The starting design is a 71-residue minibinder that lays two helices against a methionine-rich surface of its target, a DUF1858 domain-containing protein from a Candidatus Woesearchaeota archaeon.

Target sequence: MENEPKIKANKGMSFFELIEKFPQSTEILQNNGLHCMGCMMAKVESVEQGCKMHGMDDAQIDKMIEEINGEVPNKKTDN

Starting design: SKLRRVRRQLRLQRRYYRELPRRVLREEYARENGGRLPSDAEINRMVDRYFEENREYFREMGRVVVRRILN

Backbone model:
Amino acid sequence: MENEPKIKANKGMSFFELIEKFPQSTEILQNNGLHCMGCMMAKVESVEQGCKMHGMDDAQIDKMIEEINGEVPNKKTDN
Amino acid sequence: SKLRRVRRQLRLQRRYYRELPRRVLREEYARENGGRLPSDAEINRMVDRYFEENREYFREMGRVVVRRILN
């Protein structure tokens, strides 16, 4: 049951899959100007394609995905 | 120029977001109608309604593109 391999977010996921599997992504998407709407397009539109249609390049998309996965260690302010 | 890039990107965005909801709405219709696909008139009406119901979302997407290219 809890032996499932952990998957990471990737830009090939639909927005719906991304938000469903990684709820923290909603805020990160909004910060990148990708407002989640309750429309059916989120179920089929890939994150990569939607980001490109919003004017993001590959580097910006990859950085966003890294943030969702917790892989962007700009700074740790745990104090 | 940056204005030409903005206009091209907005045209691509409008074209893409016309085709994507068309696919989704066709799939939903078929699921609810025993596999039958909507006619062209039916699907066009469904897509037009979808855009009207989501006008603010599509306007915001356009603004994000403009902001990104001008930066």

Helix 1 covers target Met40, Met41, Val44, Glu45 and Met53, while helix 2 meets target His35, Met37 and His54. All structures and binding effects here are model predictions, and experiments might show something different.

The first mutant changes binder leucine 12 to lysine, phenylalanine 51 to methionine, methionine 61 to alanine and valine 64 to threonine. Leu12 grazes target Met53, Phe51 has no stable contact, Met61 rests on target His54 and Val64 on target Gly33. The mutant outperforms the start in silico and becomes the running best. Lys12 lies against target Met53, Met51 stays unengaged, and Ala61, Thr64 and Tyr17 all meet target His54. Less bulk at position 61 may let that histidine settle in, although no change is isolated.

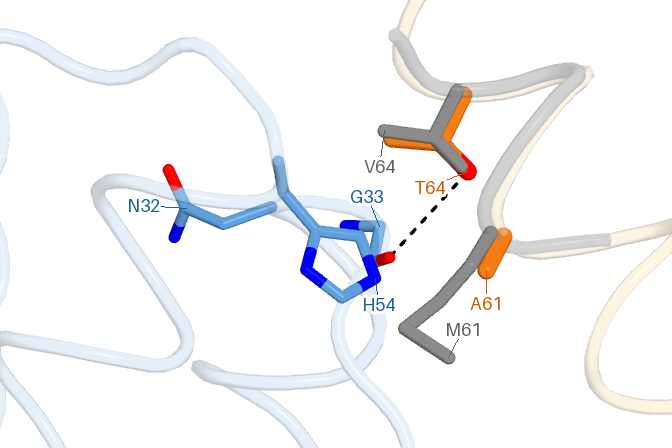
Valine 64 to threonine and methionine 61 to alanine, with old side chains gray, new ones orange, and target Asn32, Gly33 and His54 blue. Here and below, any dashes link polar atoms that lie close in one sampled model; the discussion ignores those that don't recur across predictions.

The next mutant changes tyrosine 16 to leucine, leucine 20 to threonine, valine 24 to isoleucine and arginine 68 to isoleucine. Tyr16 hydrogen-bonds to target Glu45, Leu20 and Val24 cover target Met41 and Val44, and Arg68 bonds to the backbone of target Asn32 and His54. In silico, it underperforms by a wide margin. No reliable pose emerges, plausibly because aliphatic side chains at 16 and 68 cannot supply those hydrogen bonds.

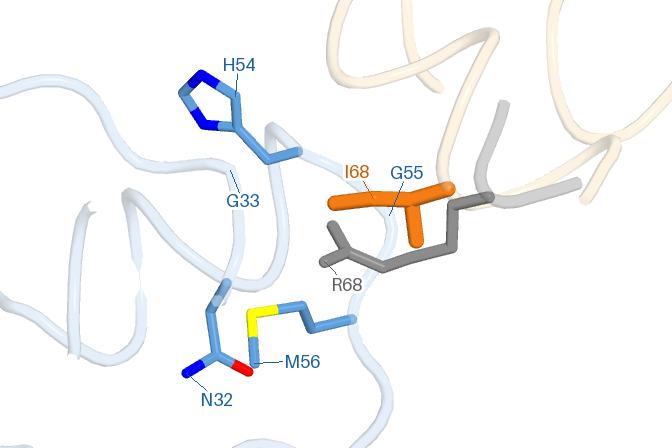
Arginine 68 to isoleucine, near target Asn32, His54, Gly55 and Met56.

Changing tyrosine 17 to arginine replaces a ring that touches target Met37 and His54 and hydrogen-bonds to target Glu45. This mutant underperforms the running best, and its placement is uncertain. Arginine could in principle pair with glutamate, so the result suggests that the ring's shape matters too.

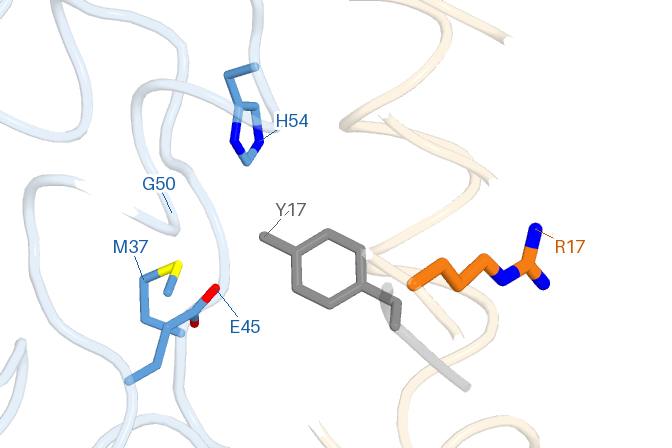
Tyrosine 17 to arginine, among target Met37, Glu45 and His54.

Leucine 20 to alanine is paired with glutamate 28 to asparagine. Leu20 sits on target Met41, Val44 and Glu45, and Glu28 on target Met40. The pair underperforms heavily in silico and yields no dependable binding mode. Lost hydrophobic cover at position 20 is a likely cause, though Asn28 may contribute.

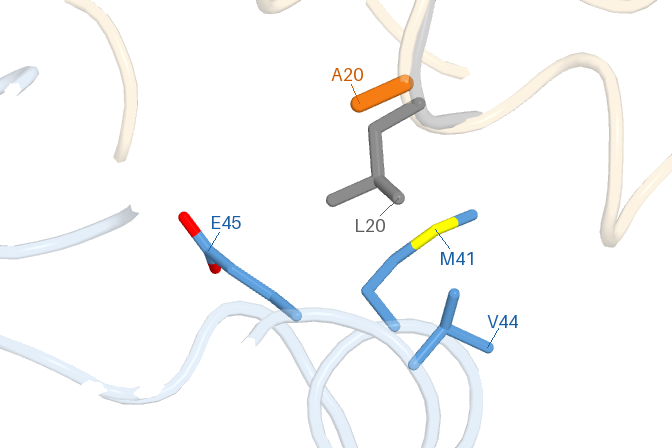
Leucine 20 to alanine, overlaid on the earlier pose beside target Met41, Val44 and Glu45.

Another mutant changes glutamate 28 to arginine and glutamate 60 to valine. Glu28 leans on target Met40, while Glu60 only brushes target His35. It performs about level with the running best and is not kept. Arg28 retains target Met40, binder Leu25 joins it there, and Val60 meets target His35. Neither position appears to need a negative charge.

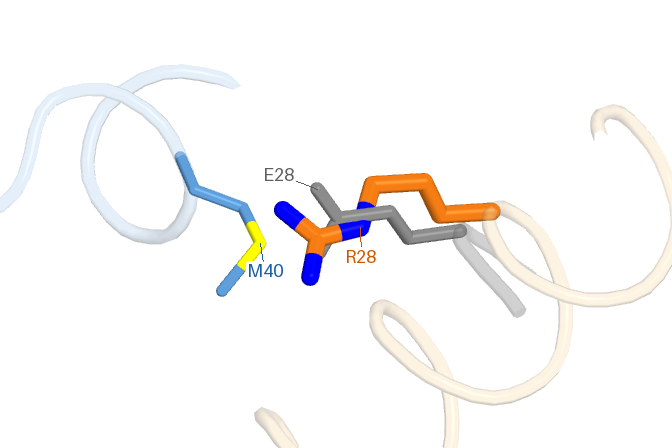
Glutamate 28 to arginine, beside target Met40.

Valine 6 to alanine comes with glutamine 9 to leucine. Val6 makes no lasting contact, and Gln9 hydrogen-bonds to the backbone of target Lys52. The result outperforms the running best in silico, and both changes carry forward. Ala6 remains off the interface, while Leu9 rests against target Met53. Nonpolar contact may repay the lost bond, and alanine may steady the helix, but the effects are not separated.

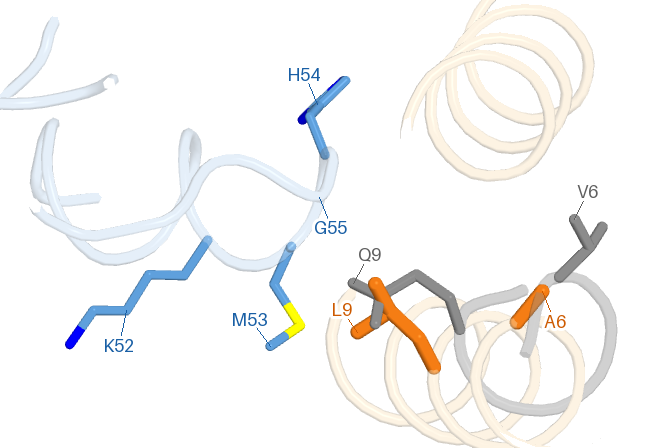
Glutamine 9 to leucine and valine 6 to alanine, with target Lys52 and Met53.

On that background, a mutant changes leucine 9 to valine, tyrosine 16 to methionine, leucine 20 to glutamine and tyrosine 50 to leucine. On the target, Leu9 touches Met53, Tyr16 spans Glu45, Gln49 and Met53, Leu20 meets Val44 and Glu45, and Tyr50 meets Met41. The combination greatly underperforms and cannot be placed with confidence. Removing two rings and making position 20 polar probably erodes the nonpolar face.

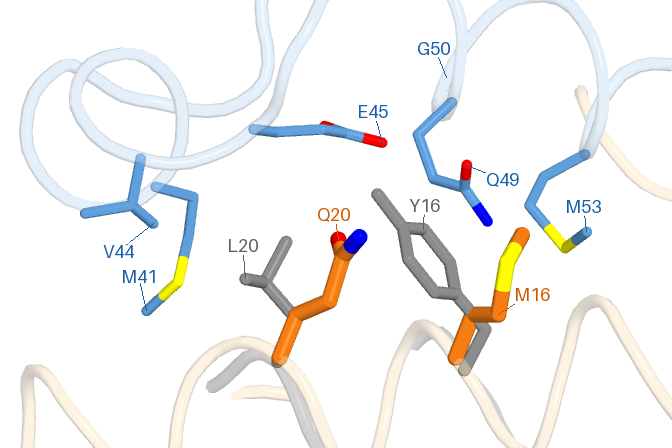
Leucine 20 to glutamine and tyrosine 16 to methionine, overlaid on the earlier pose near target Val44, Glu45 and Met53.

The following mutant changes tyrosine 16 to phenylalanine, tyrosine 17 to histidine, tyrosine 50 to phenylalanine and alanine 61 to glutamate. Tyr16 and Tyr17 both hydrogen-bond to target Glu45, Tyr50 touches target Met41, and Ala61 faces target His54. It underperforms severely in silico, with no trustworthy pose. The missing hydroxyls around target Glu45 could explain this, as could a larger, charged residue at 61.

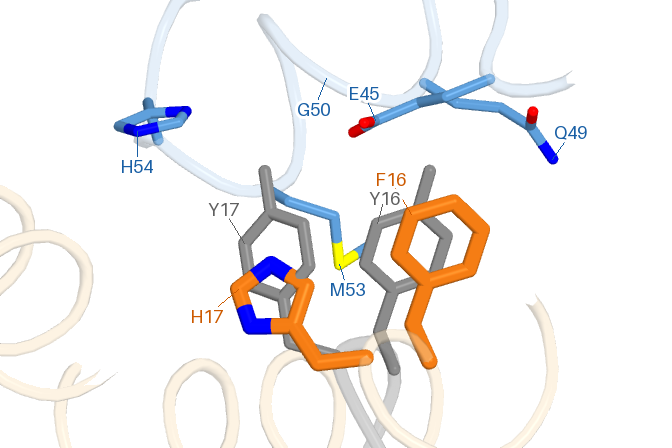
Tyrosine 16 to phenylalanine and tyrosine 17 to histidine, with target Glu45, Met53 and His54.

Arginine 68 to serine is tested alone. Arg68 hydrogen-bonds to the backbone of target Asn32 and His54 and lies over target Gly55 and Met56. The mutant underperforms the running best. Ser68 reaches only target Gly55, bonding to its backbone, while Tyr17 gains packing on target Glu45. Serine seems too short to bridge the two stretches of backbone that arginine links.

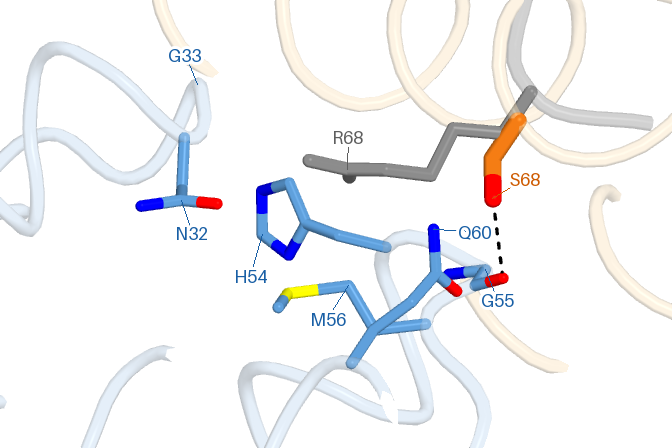
Arginine 68 to serine, near target Asn32, His54, Gly55 and Met56.

Next come leucine 9 to serine, tyrosine 17 to lysine, glutamate 60 to histidine and threonine 64 to histidine. Leu9 contacts target Met53, Tyr17 bonds to target Glu45, Glu60 skims target His35, and Thr64 joins Tyr17 at target His54. In silico, the mutant underperforms by a large amount. Its pose is unresolved, perhaps because two neighbors of target His54 are reshaped at once.

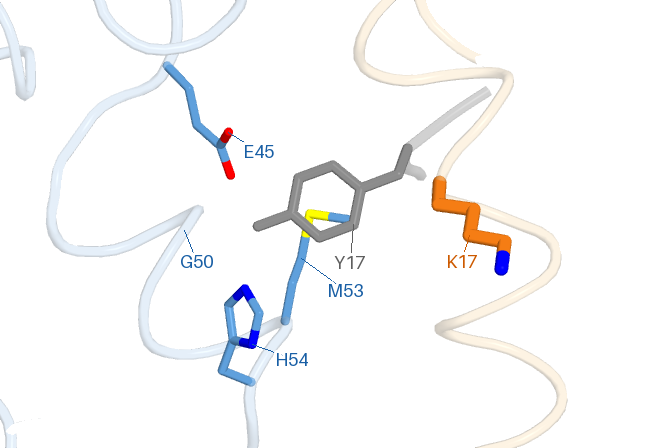
Tyrosine 17 to lysine, with target Glu45, Met53 and His54.

A further mutant changes valine 24 to leucine, leucine 25 to tyrosine, tyrosine 50 to phenylalanine and glutamate 60 to alanine. Val24 nestles among target Met40, Met41 and Val44, Leu25 touches target Met40, Tyr50 touches target Met41, and Glu60 grazes target His35. This set strongly underperforms. Phe50 keeps target Met41, but Leu24 and Pro21 lose it, and Tyr25 and Ala60 find no steady partner. Leu20 also loses target Val44, and Tyr17 shifts from target His54 to Met41. Extra bulk at 24 and 25 may displace helix 1.

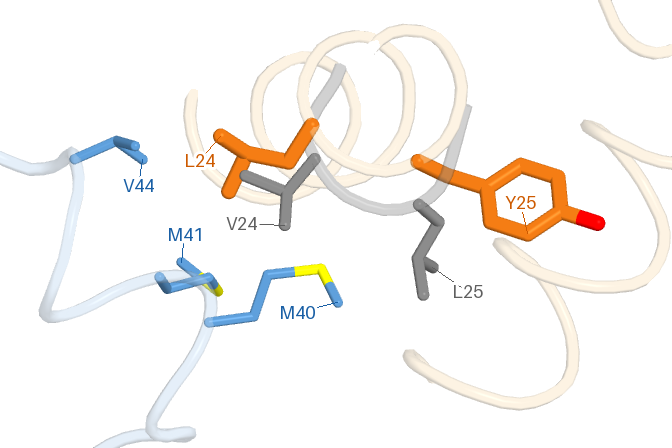
Valine 24 to leucine and leucine 25 to tyrosine, with target Met40, Met41 and Val44.

Lysine 12 to tryptophan is combined with tyrosine 16 to methionine, arginine 23 to glutamate and glutamate 60 to glycine. Lys12, Arg23 and Glu60 lightly touch target Met53, Val44 and His35, respectively, whereas Tyr16 bonds to target Glu45 and covers target Gln49 and Met53. The mutant underperforms drastically in silico and has no well-defined pose. Losing Tyr16 is a plausible cause, although glycine may also loosen helix 2.

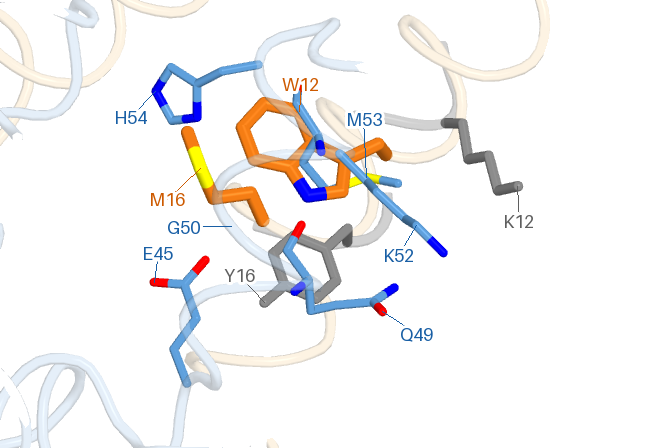
Tyrosine 16 to methionine and lysine 12 to tryptophan, overlaid on the earlier pose near target Glu45, Gln49 and Met53.

Proline 21 to alanine alters a helix 1 residue that presses on target Met41. This single change outperforms the running best in silico and is carried forward. Ala21 hardly reaches target Met41, while Tyr17 adds packing against target Glu45. A small residue that restores the backbone amide hydrogen may let the helix seat better.

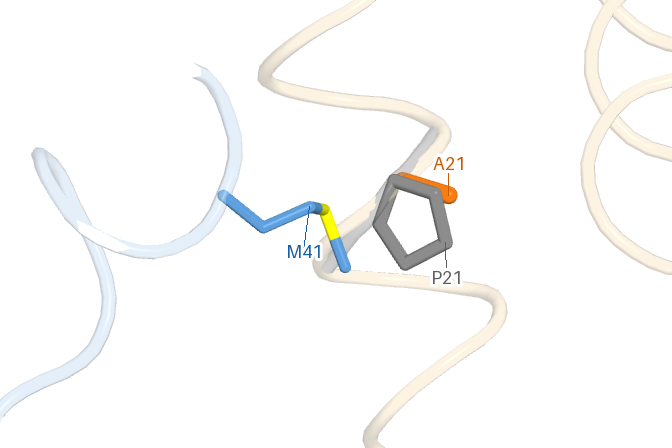
Proline 21 to alanine, beside target Met41.

Alanine 21 to proline and threonine 64 to valine together restore two starting residues. Ala21 brushes target Met41, and Thr64 rests on target His54. The mutant underperforms the running best. Pro21 regains target Met41, Val64 keeps target His54 and Leu9 picks up target Met53, but Tyr17 loses its packing on target Glu45. Proline alone could explain the decline, leaving the role of threonine's hydroxyl open.

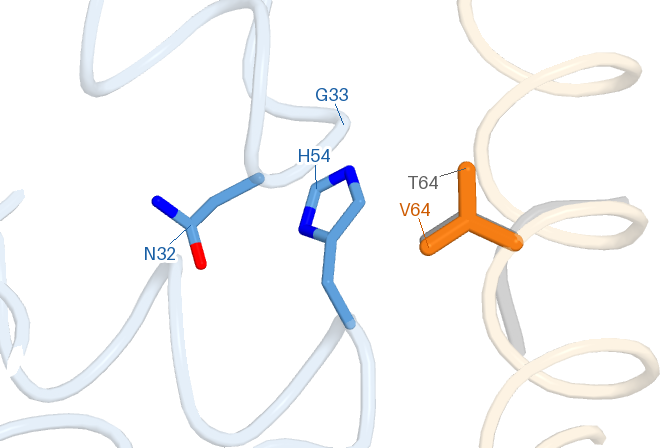
Threonine 64 to valine, with target Asn32, Gly33 and His54.

Alanine 21 to leucine enlarges the side chain that just reaches target Met41. In silico, the mutant underperforms. Leu21 and Tyr17 now lie against that methionine, but Val24 loses it, and Tyr17 no longer packs against target Glu45 or His54. Since leucine also suits helices, small size seems to matter here.

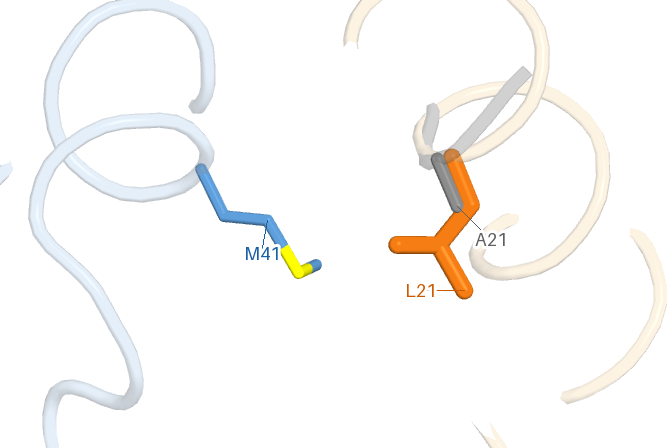
Alanine 21 to leucine, beside target Met41.

Glutamate 60 to glutamine accompanies arginine 68 to serine. Glu60 skims target His35, and Arg68 bridges the backbone of target Asn32 and His54. The pair underperforms the running best in silico. Gln60 settles on target His35, Ser68 holds only target Gly55, and Tyr50 loses target Met37. The added contact apparently cannot replace arginine's bridge.

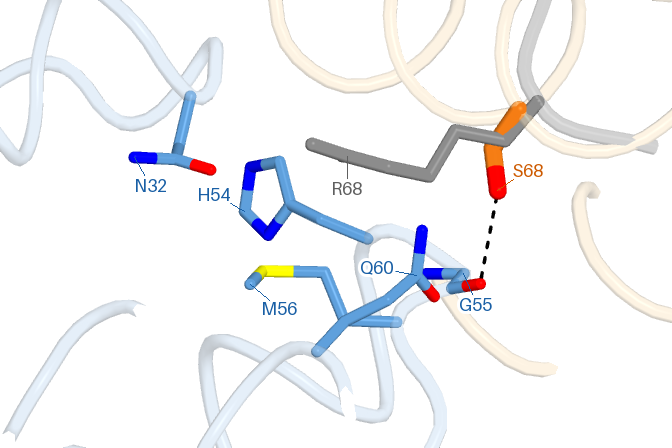
Arginine 68 to serine, with target Asn32, His54, Gly55 and Met56.

The best design overall is the mutant that introduces Ala21, which also carries Ala6, Leu9, Lys12, Met51, Ala61 and Thr64. It far outperforms the start in silico, and its interface is confidently predicted.

Final design: SKLRRARRLLRKQRRYYRELARRVLREEYARENGGRLPSDAEINRMVDRYMEENREYFREAGRTVVRRILN

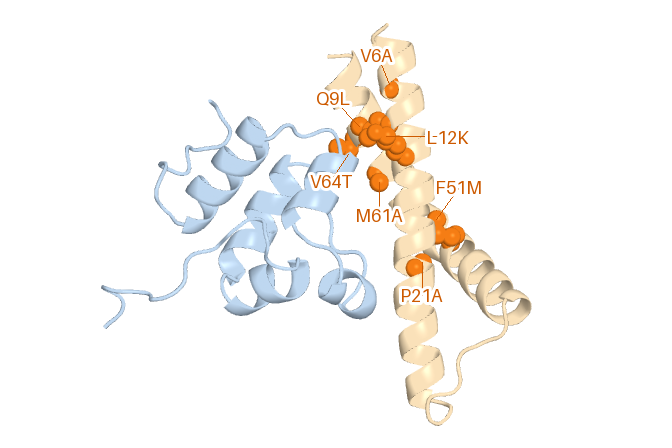
The final complex, with the target pale blue, the binder pale orange and side chains that differ from the start as orange spheres.

Against this target, the predictions favor tyrosines at binder positions 16 and 17, which hydrogen-bond to target Glu45 while their rings cover target Met53 and His54. They favor aliphatic Leu20 and Val24 over the patch formed by target Met40, Met41 and Val44, and a long Arg68 reaching the backbone of target Asn32 and His54. Alanine is preferred at 21, compact Ala61 and Thr64 suit target His54, and aromatic Tyr50, Tyr57 and Phe58 surround target Met37. Only positions 17, 21 and 68 are tested singly, so the other preferences are less certain. Positions 28 and 60 appear more tolerant. The predictions disfavor replacing the paired tyrosines, shortening Arg68, making position 20 small or polar, placing proline or leucine at 21, and adding bulk at 24 and 25.